# Side-chain swaps in a minibinder against a Hoylesella dehydratase

The starting design was a 75-residue minibinder that set one strand and one helix against its target, 3-hydroxyacyl-ACP dehydratase from Hoylesella.

Target sequence, possibly a single domain: MRLANDFYRIETYEECESGAVARLKLNSEHVIYRAHFPNQPITPGVCMIEMLTELMEKRIGKPLLLRQIKNCKFLNRLSPDDVSVVSLSISYQIARQETVSYIAKGTLSDDEKVFARFSIVYE

Starting binder: EITVRTDLPDVGLTVIGTATEIAPGVYRLSFEAKDKNGNIRRRSVILEFDEDEDEDDKLFTILYLMPGFPYLFLN

This is the structural model for those sequences.
């Protein structure tokens, strides 16, 4: 499933040695916001995880399988009524055992508050 | 242990999600989506909490995640 260029689009994207930072523009007119919730649009937590996954796939350059959500914290509700551009920062470590895994950490925030923090294992 | 039903009438989907604790602080989130033609799609993911996370915070996180999973079936 793909949210990019539908639920959100990337406005800026910068890579660093083991990570990336992107500013994402949320599509407040998206059907997801009408369903979640009528007259009170709130970004679903799983959509935040999918945005993280899609950014990781962009950074790594290949499709990734979400294996595990290890440390998921939702700190503030993210509504497109209040905030239309958010920053998503990722960093990762590579684990090479039987398979190659990416141990990723992500933070979704704006200039004032953090909406969510994630620790996710991809393969 | 926790079951959430979500109807997406705009696309004719009904999704049932179940969160099952499979070890202390480790949950399997399982989802089954059924469309109006009777086709079934399934997904699952493991959600792990820190050892010191209290029960109310774990419940909040699960309930915040589970209603959103049906939207992953829109495409």

Every structure and outcome here reflects a computer model's prediction, and none was measured in a laboratory.

The binder's fourth strand paired with a target strand through backbone hydrogen bonds from binder Ile46 and Glu48 to target Ile69, which also met binder Val45 and Leu47. In the following loop, binder Asp50 hydrogen-bonded to target Asn71, and binder Glu53 formed a salt bridge with target Lys73. Along the binder's helix, Tyr64 and Leu65 lay against target Phe74, Phe69 and Leu72 against target Val46, and Tyr71 against target Ile32, His36 and Pro44.

## The helix and its flanks

The first candidate combined the binder swaps p.Asp10Trp, p.Phe60Arg and p.Leu65Tyr, and it ranked lower than the starting design, which remained the incumbent, or best design so far. Binder Leu65 had rested on target Phe74, whereas binder Asp10 and Phe60 had only grazed the target. The candidate could not be placed reliably. Tyrosine may have been too bulky for the leucine's site, but that swap was not tested alone.

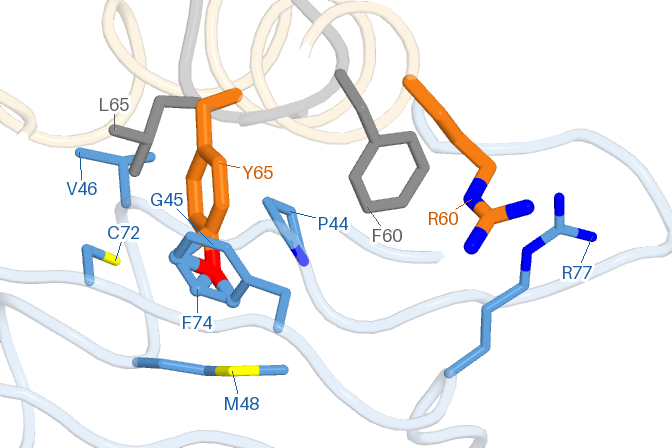
The swaps p.Leu65Tyr and p.Phe60Arg near target Val46, Cys72 and Phe74, with old side chains in gray, new ones in orange and target residues in blue. The close-ups each come from a single predicted structure, whose polar contacts are dashed; the discussion ignores those that don't recur across predictions.

On its own, p.Leu72His left the ranking about the same. Histidine kept the leucine's contacts with target Val46 and Glu50 and added a hydrogen bond to the Val46 backbone. However, binder Phe69 lost target Val46, and binder Tyr71 lost target Ile32, which may have offset the new bond. The swap was not kept.

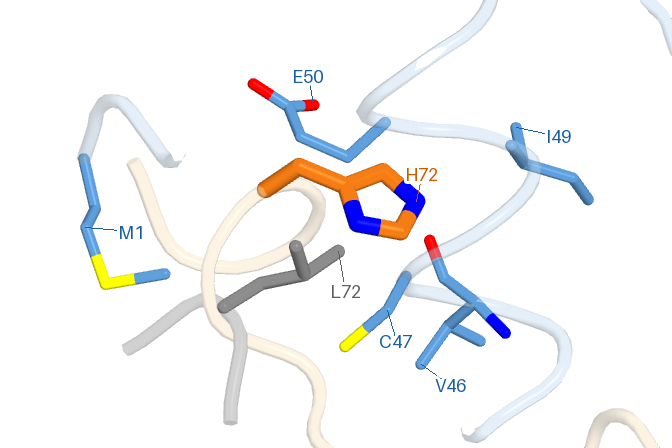
The swap p.Leu72His beside target Val46, Ile49 and Glu50.

Pairing p.Glu48His with p.Leu72Ala gave a roughly neutral predicted effect, and the incumbent stayed. Binder His48 preserved the strand pairing and a hydrogen bond to target Gln68, while leaning on target Gln68 and Lys70. The short binder Ala72 made no lasting contact, and target Ile32 traded binder Tyr71 for Pro70. Either the leucine contributed little, or gains elsewhere covered its loss.

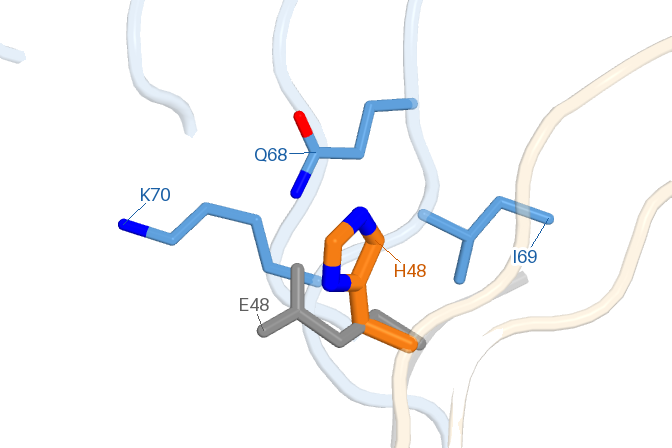
The swap p.Glu48His alongside target Gln68, Ile69 and Lys70.

A candidate carrying p.Asp10Trp, p.Tyr64Trp and p.Asn75Arg ranked about level with the incumbent and was set aside. Binder Trp10 reached target Val31 and Ala35, and binder Arg75 formed salt bridges with target Glu50 and Glu57. Binder Trp64 held on to target Phe74 while exchanging target Gly45 for Ile42. The added contacts brought no net benefit, perhaps because surface charges interact almost as well with water as with each other.

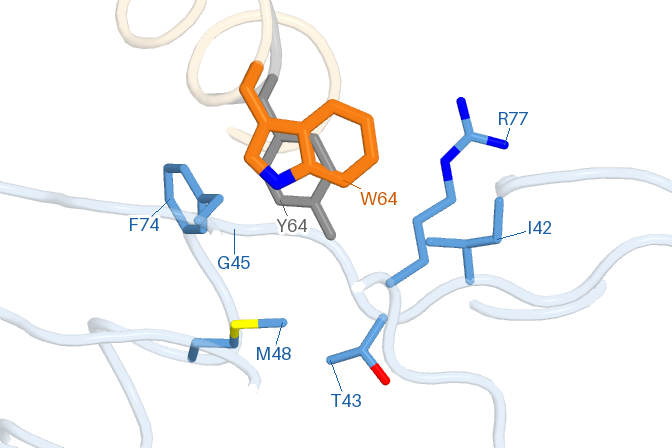
The swap p.Tyr64Trp among target Ile42, Gly45 and Phe74.

With p.Thr3Ile, p.Pro70Lys and p.Leu74Met, the next candidate outperformed the incumbent in silico and replaced it, carrying all three swaps forward. Binder Leu74 had only brushed target Ile32, whereas the longer, flexible methionine settled against target Val31 and Ile32. Binder positions 3 and 70 had no persistent target contact before or after. They could still have helped indirectly, since isoleucine suits strands and proline often strains helices, so the credit could not be assigned.

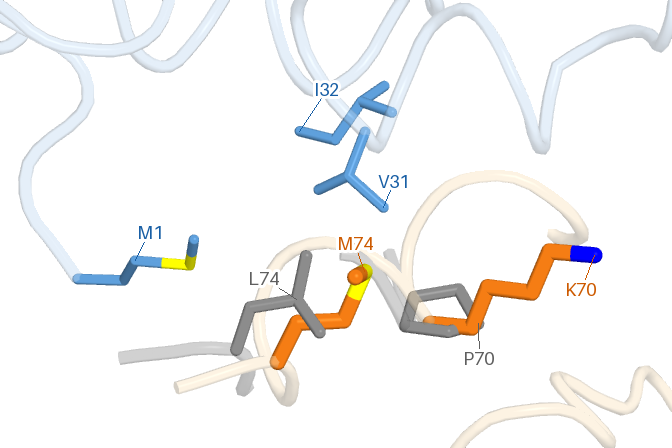
The swaps p.Leu74Met and p.Pro70Lys with target Met1, Val31 and Ile32.

## The helix face over the target's Val46 and Phe74

The combination of p.Glu48Arg, p.Leu65His and p.Leu72Tyr ranked far lower than the new incumbent. Beforehand, binder Glu48 had paired with the backbone of target Ile69, and binder Leu65 and Leu72 had covered target Phe74 and Val46, respectively. No dependable arrangement emerged afterward. A polar histidine on the hydrophobic face was one plausible cause, though either accompanying swap could have contributed.

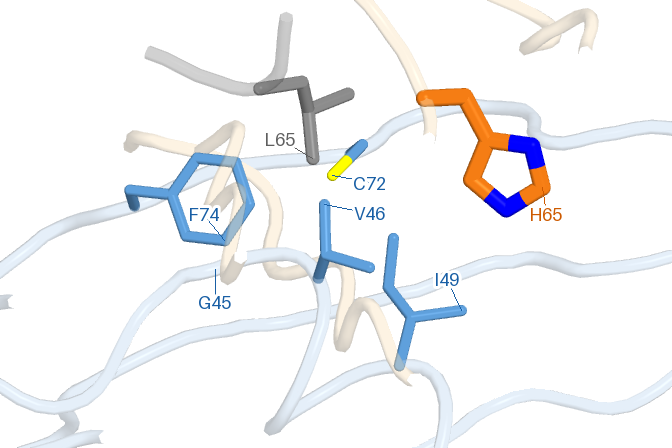
The swap p.Leu65His, overlaid on the incumbent's pose, near target Gly45, Ile49 and Phe74.

For p.Tyr71Leu, p.Leu72Ile and p.Met74Asn together, the predicted effect was negative. In the incumbent, binder Tyr71 had nestled among target Ile32, Ala35, His36 and Pro44 and hydrogen-bonded to His36. Leucine offered neither the ring nor the hydroxyl, isoleucine changed the shape facing target Val46, and asparagine put a polar group where methionine had met hydrophobic residues. The candidate's placement was too uncertain to show which mattered.

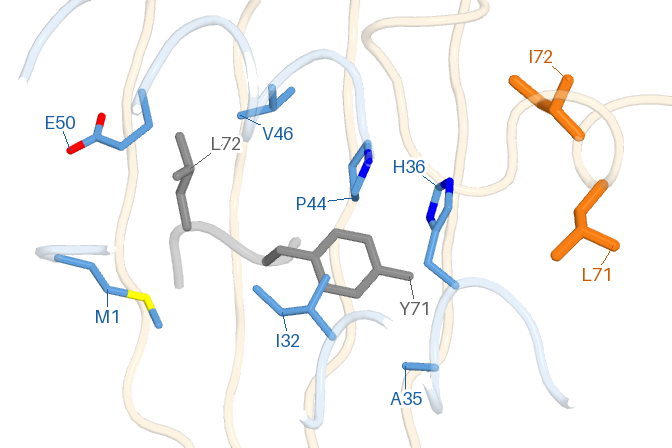
The swaps p.Tyr71Leu and p.Leu72Ile, superimposed on the incumbent's pose, with target Ile32, His36, Pro44 and Val46.

The single swap p.Phe60Trp made no appreciable difference to the ranking and was not adopted. Neither ring at binder position 60 engaged the target consistently, so the larger aromatic surface apparently went unused.

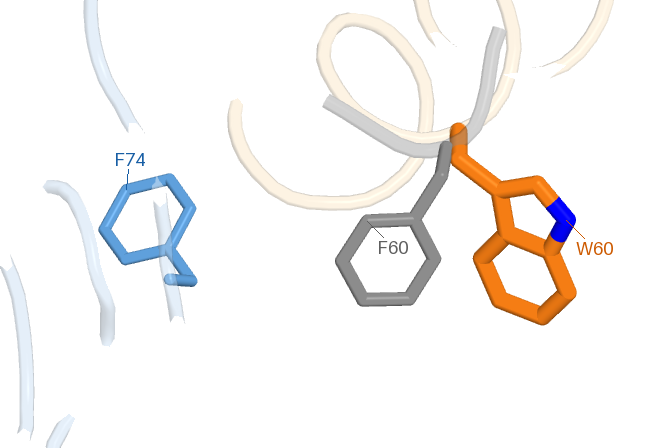
The swap p.Phe60Trp with target Phe74.

Another single swap, p.Phe69Glu, underperformed in silico. The glutamate still touched target Val46, and binder Phe60 and Thr61 gained contacts around target Phe74, although binder Met74 lost target Val31. A likely explanation was that a charged group beside valine gives up water without gaining a polar partner. A contact can survive a swap while becoming chemically less favorable.

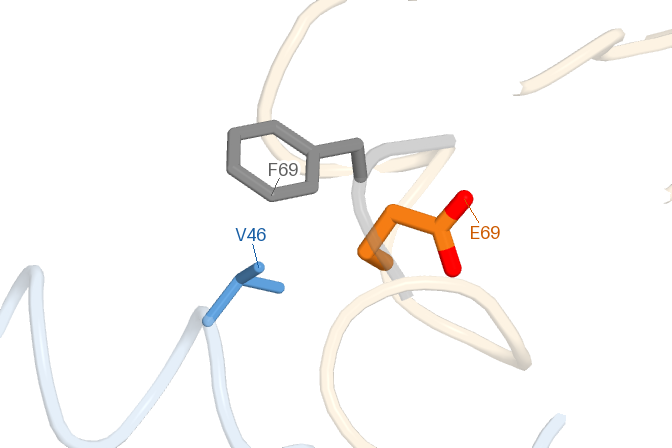
The swap p.Phe69Glu next to target Val46.

The candidate with p.Tyr64Phe and p.Phe69Leu was predicted to bind more weakly. Binder Tyr64 had lain against target Phe74 and binder Phe69 against target Val46, but their replacements could not be located with confidence. Both swaps looked conservative, removing a hydroxyl at one site and an aromatic ring at the other, which suggested that hydrophobicity alone did not satisfy this surface.

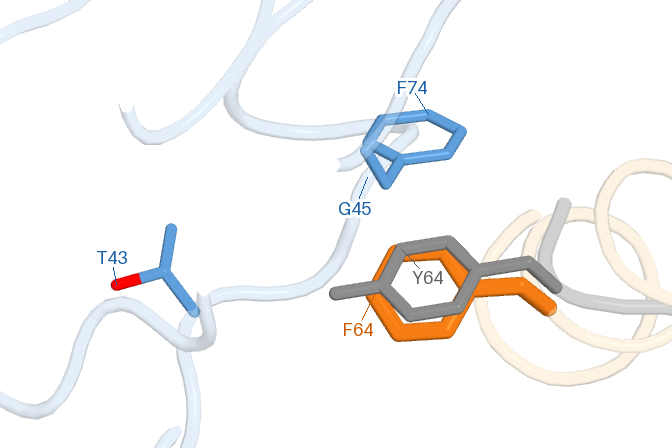
The swap p.Tyr64Phe near target Thr43, Gly45 and Phe74.

## The paired strand, its loop and the neighboring helix

Together, p.Ile46Val and p.Tyr64Ser ranked lower than the incumbent. Binder Val46 did what isoleucine had done, touching target Gln68 and pairing with the backbone of target Ile69. Binder Ser64, however, lost the tyrosine's hold on target Phe74. The missing ring was therefore the likelier cause, though it was not isolated.

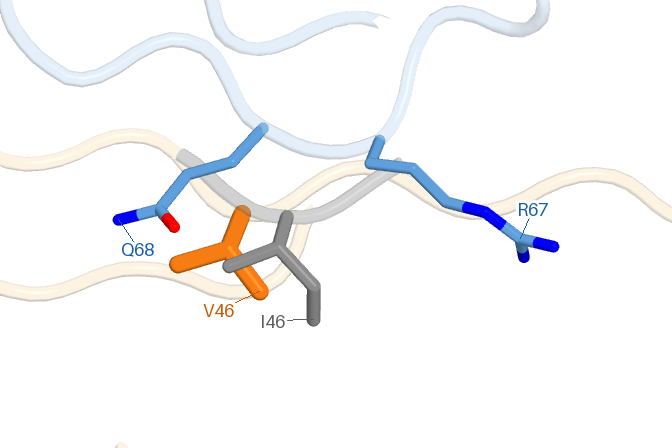
The swap p.Ile46Val beside target Arg67 and Gln68.

Next came p.Glu53Asp with p.Met74Leu, and the predicted effect was positive. Binder Asp53 kept the salt bridge to target Lys73 with a shorter side chain. The restored binder Leu74 gave up methionine's contacts with target Val31 and Ile32 and merely skimmed target Met1, while binder Leu65 gained target Gly45 and Val46. A less flexible salt bridge or a subtly reseated helix might have explained the gain. Both swaps entered the incumbent, so methionine had evidently not been essential.

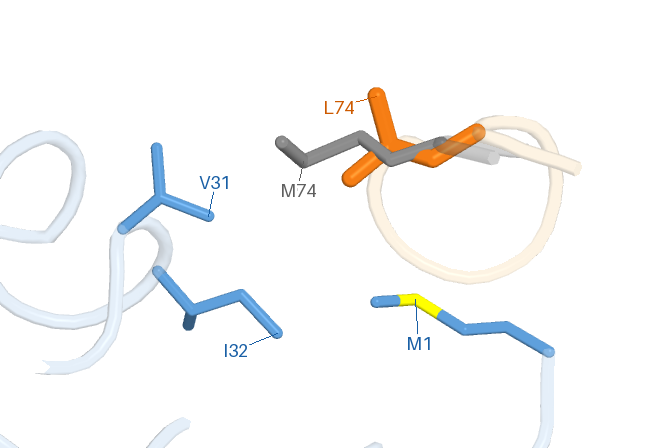
The swap p.Met74Leu with target Met1, Val31 and Ile32.

Against this incumbent, a candidate bearing p.Glu48Asp and p.Tyr64Asp underperformed in silico. Binder Asp48 retained the backbone pairing with target Ile69 and contact with target Lys70, but lost hydrogen bonds to target Gln68 and Asn71. Binder Asp64 no longer reached target Gly45 or Phe74, and binder Tyr71 lost its hydrogen bond to target His36. With both strand and helix affected, either swap could have been responsible.

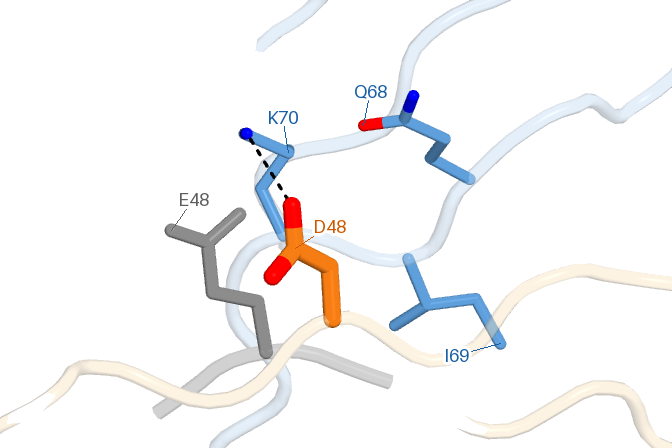
The swap p.Glu48Asp alongside target Gln68, Ile69 and Lys70.

The predicted effect of p.Leu47His, p.Asp50Thr and p.Tyr64Leu was strongly negative. Binder Leu47 had sat against target Ile69 and binder Tyr64 against target Gly45 and Phe74, while binder Asp50 had made only glancing contact. The candidate yielded no trustworthy pose. Making a hydrophobic strand position polar while removing a ring from the helix may have undermined both halves of the interface.

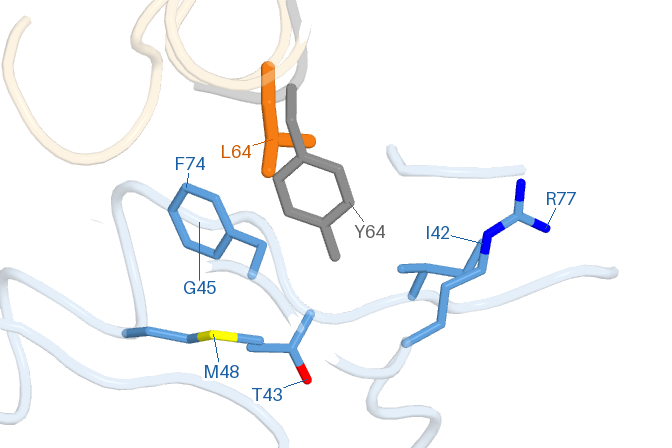
The swap p.Tyr64Leu, mapped onto the incumbent's pose, among target Ile42, Gly45 and Phe74.

Combining p.Asp50Leu with p.Tyr64Phe produced a candidate predicted to bind more weakly. Binder Leu50 gained contact with target Asn71. Binder Phe64 kept target Phe74 but lost target Gly45, and the hydrogen bond from binder Tyr71 to target His36 disappeared. Phenylalanine at binder position 64 had now appeared in two lower-ranked candidates, hinting that tyrosine's extra reach or polarity mattered, although another swap accompanied it each time.

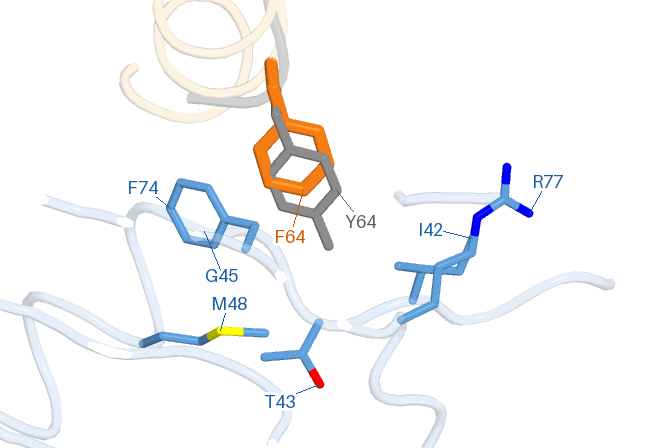
The swap p.Tyr64Phe with target Ile42, Gly45, Phe74 and Arg77.

A candidate with p.Ile46Leu, p.Asp53Asn and p.Thr61Phe ranked far lower. In the incumbent, binder Ile46 had paired with target Ile69, binder Asp53 had bridged to target Lys73, and binder Thr61 had fitted against target Cys72 and Phe74. Without a reliable pose for the candidate, the cause remained open. Leucine favors strands less than isoleucine does, asparagine lacks the charge for a salt bridge, and phenylalanine needs much more room than threonine.

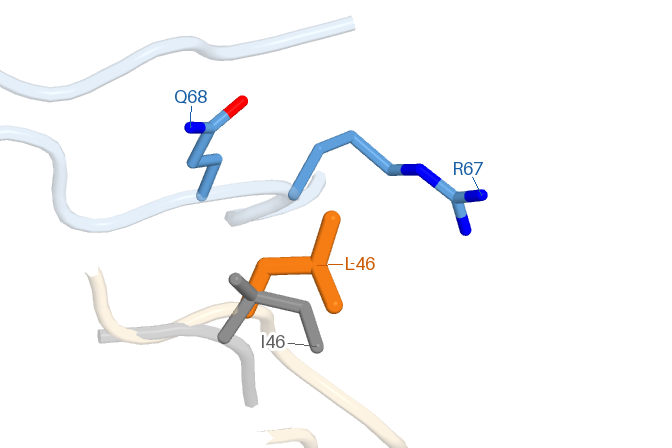
The swap p.Ile46Leu beside target Arg67 and Gln68.

## The helix beside the target's Pro44

Introduced alone, p.Gly68Thr outperformed the incumbent in silico by a wide margin and was kept. Binder Gly68, lacking a side chain, had scarcely reached target Val46. Threonine fitted against target Pro44 and Val46 and hydrogen-bonded to the Val46 backbone. Elsewhere, binder Asp50 gained a backbone hydrogen bond to target Asn71, while binder Leu65 lost target Val46. Here the credit belonged to one swap. With both a methyl group and a hydroxyl, threonine probably suited a small gap lined by hydrophobic side chains and exposed backbone.

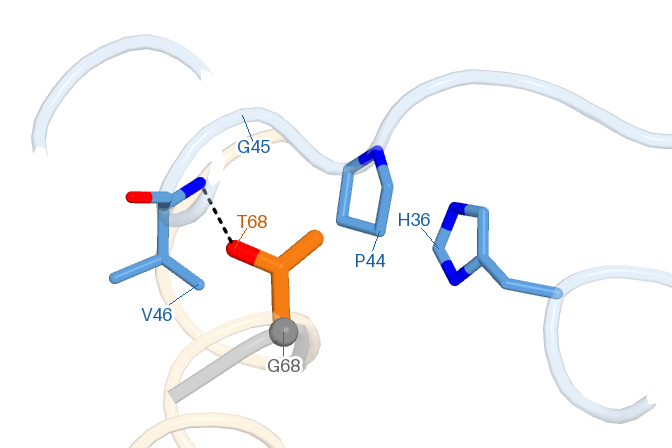
The swap p.Gly68Thr near target His36, Pro44, Gly45 and Val46.

## The whole interface

That candidate was the best design overall and ranked far higher than the start, with a confidently predicted interface. It carried p.Thr3Ile, p.Glu53Asp, p.Gly68Thr and p.Pro70Lys, with binder position 74 back at its original leucine.

Final binder: EIIVRTDLPDVGLTVIGTATEIAPGVYRLSFEAKDKNGNIRRRSVILEFDEDDDEDDKLFTILYLMPTFKYLFLN

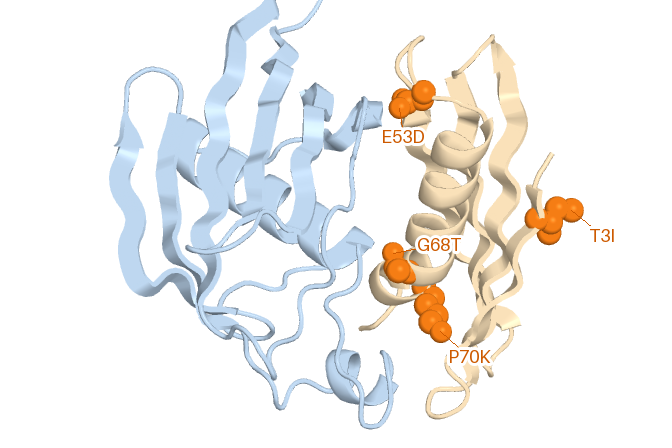
The final complex, with the target in pale blue, the binder in pale orange and side chains that differ from the start as orange spheres.

The predictions favored a binder that paired a strand with the target and laid a mostly hydrophobic helix beside it. On the binder's strand, Ile46 and Glu48 supplied backbone hydrogen bonds, while hydrophobic Val45 and Leu47 covered target Ile69. An acidic residue at binder position 53 met target Lys73.

On the binder's helix, the clearest preference was for threonine over glycine at position 68, against target Pro44 and Val46, and for phenylalanine over glutamate at position 69. Evidence from combined swaps also favored a large aromatic with a polar group at binder position 64, leucine at 65, and tyrosine at 71, facing target His36. Binder position 72 appeared more forgiving, accepting histidine and, in combination, alanine.

The predictions argued against putting charge beside target Val46 and, less directly, against shrinking binder Tyr64 or Tyr71 or making binder Leu47 or Leu65 polar. Extra bulk and salt bridges at the rim brought no evident gain, whereas the largest predicted improvement came from a small side chain added within the existing interface.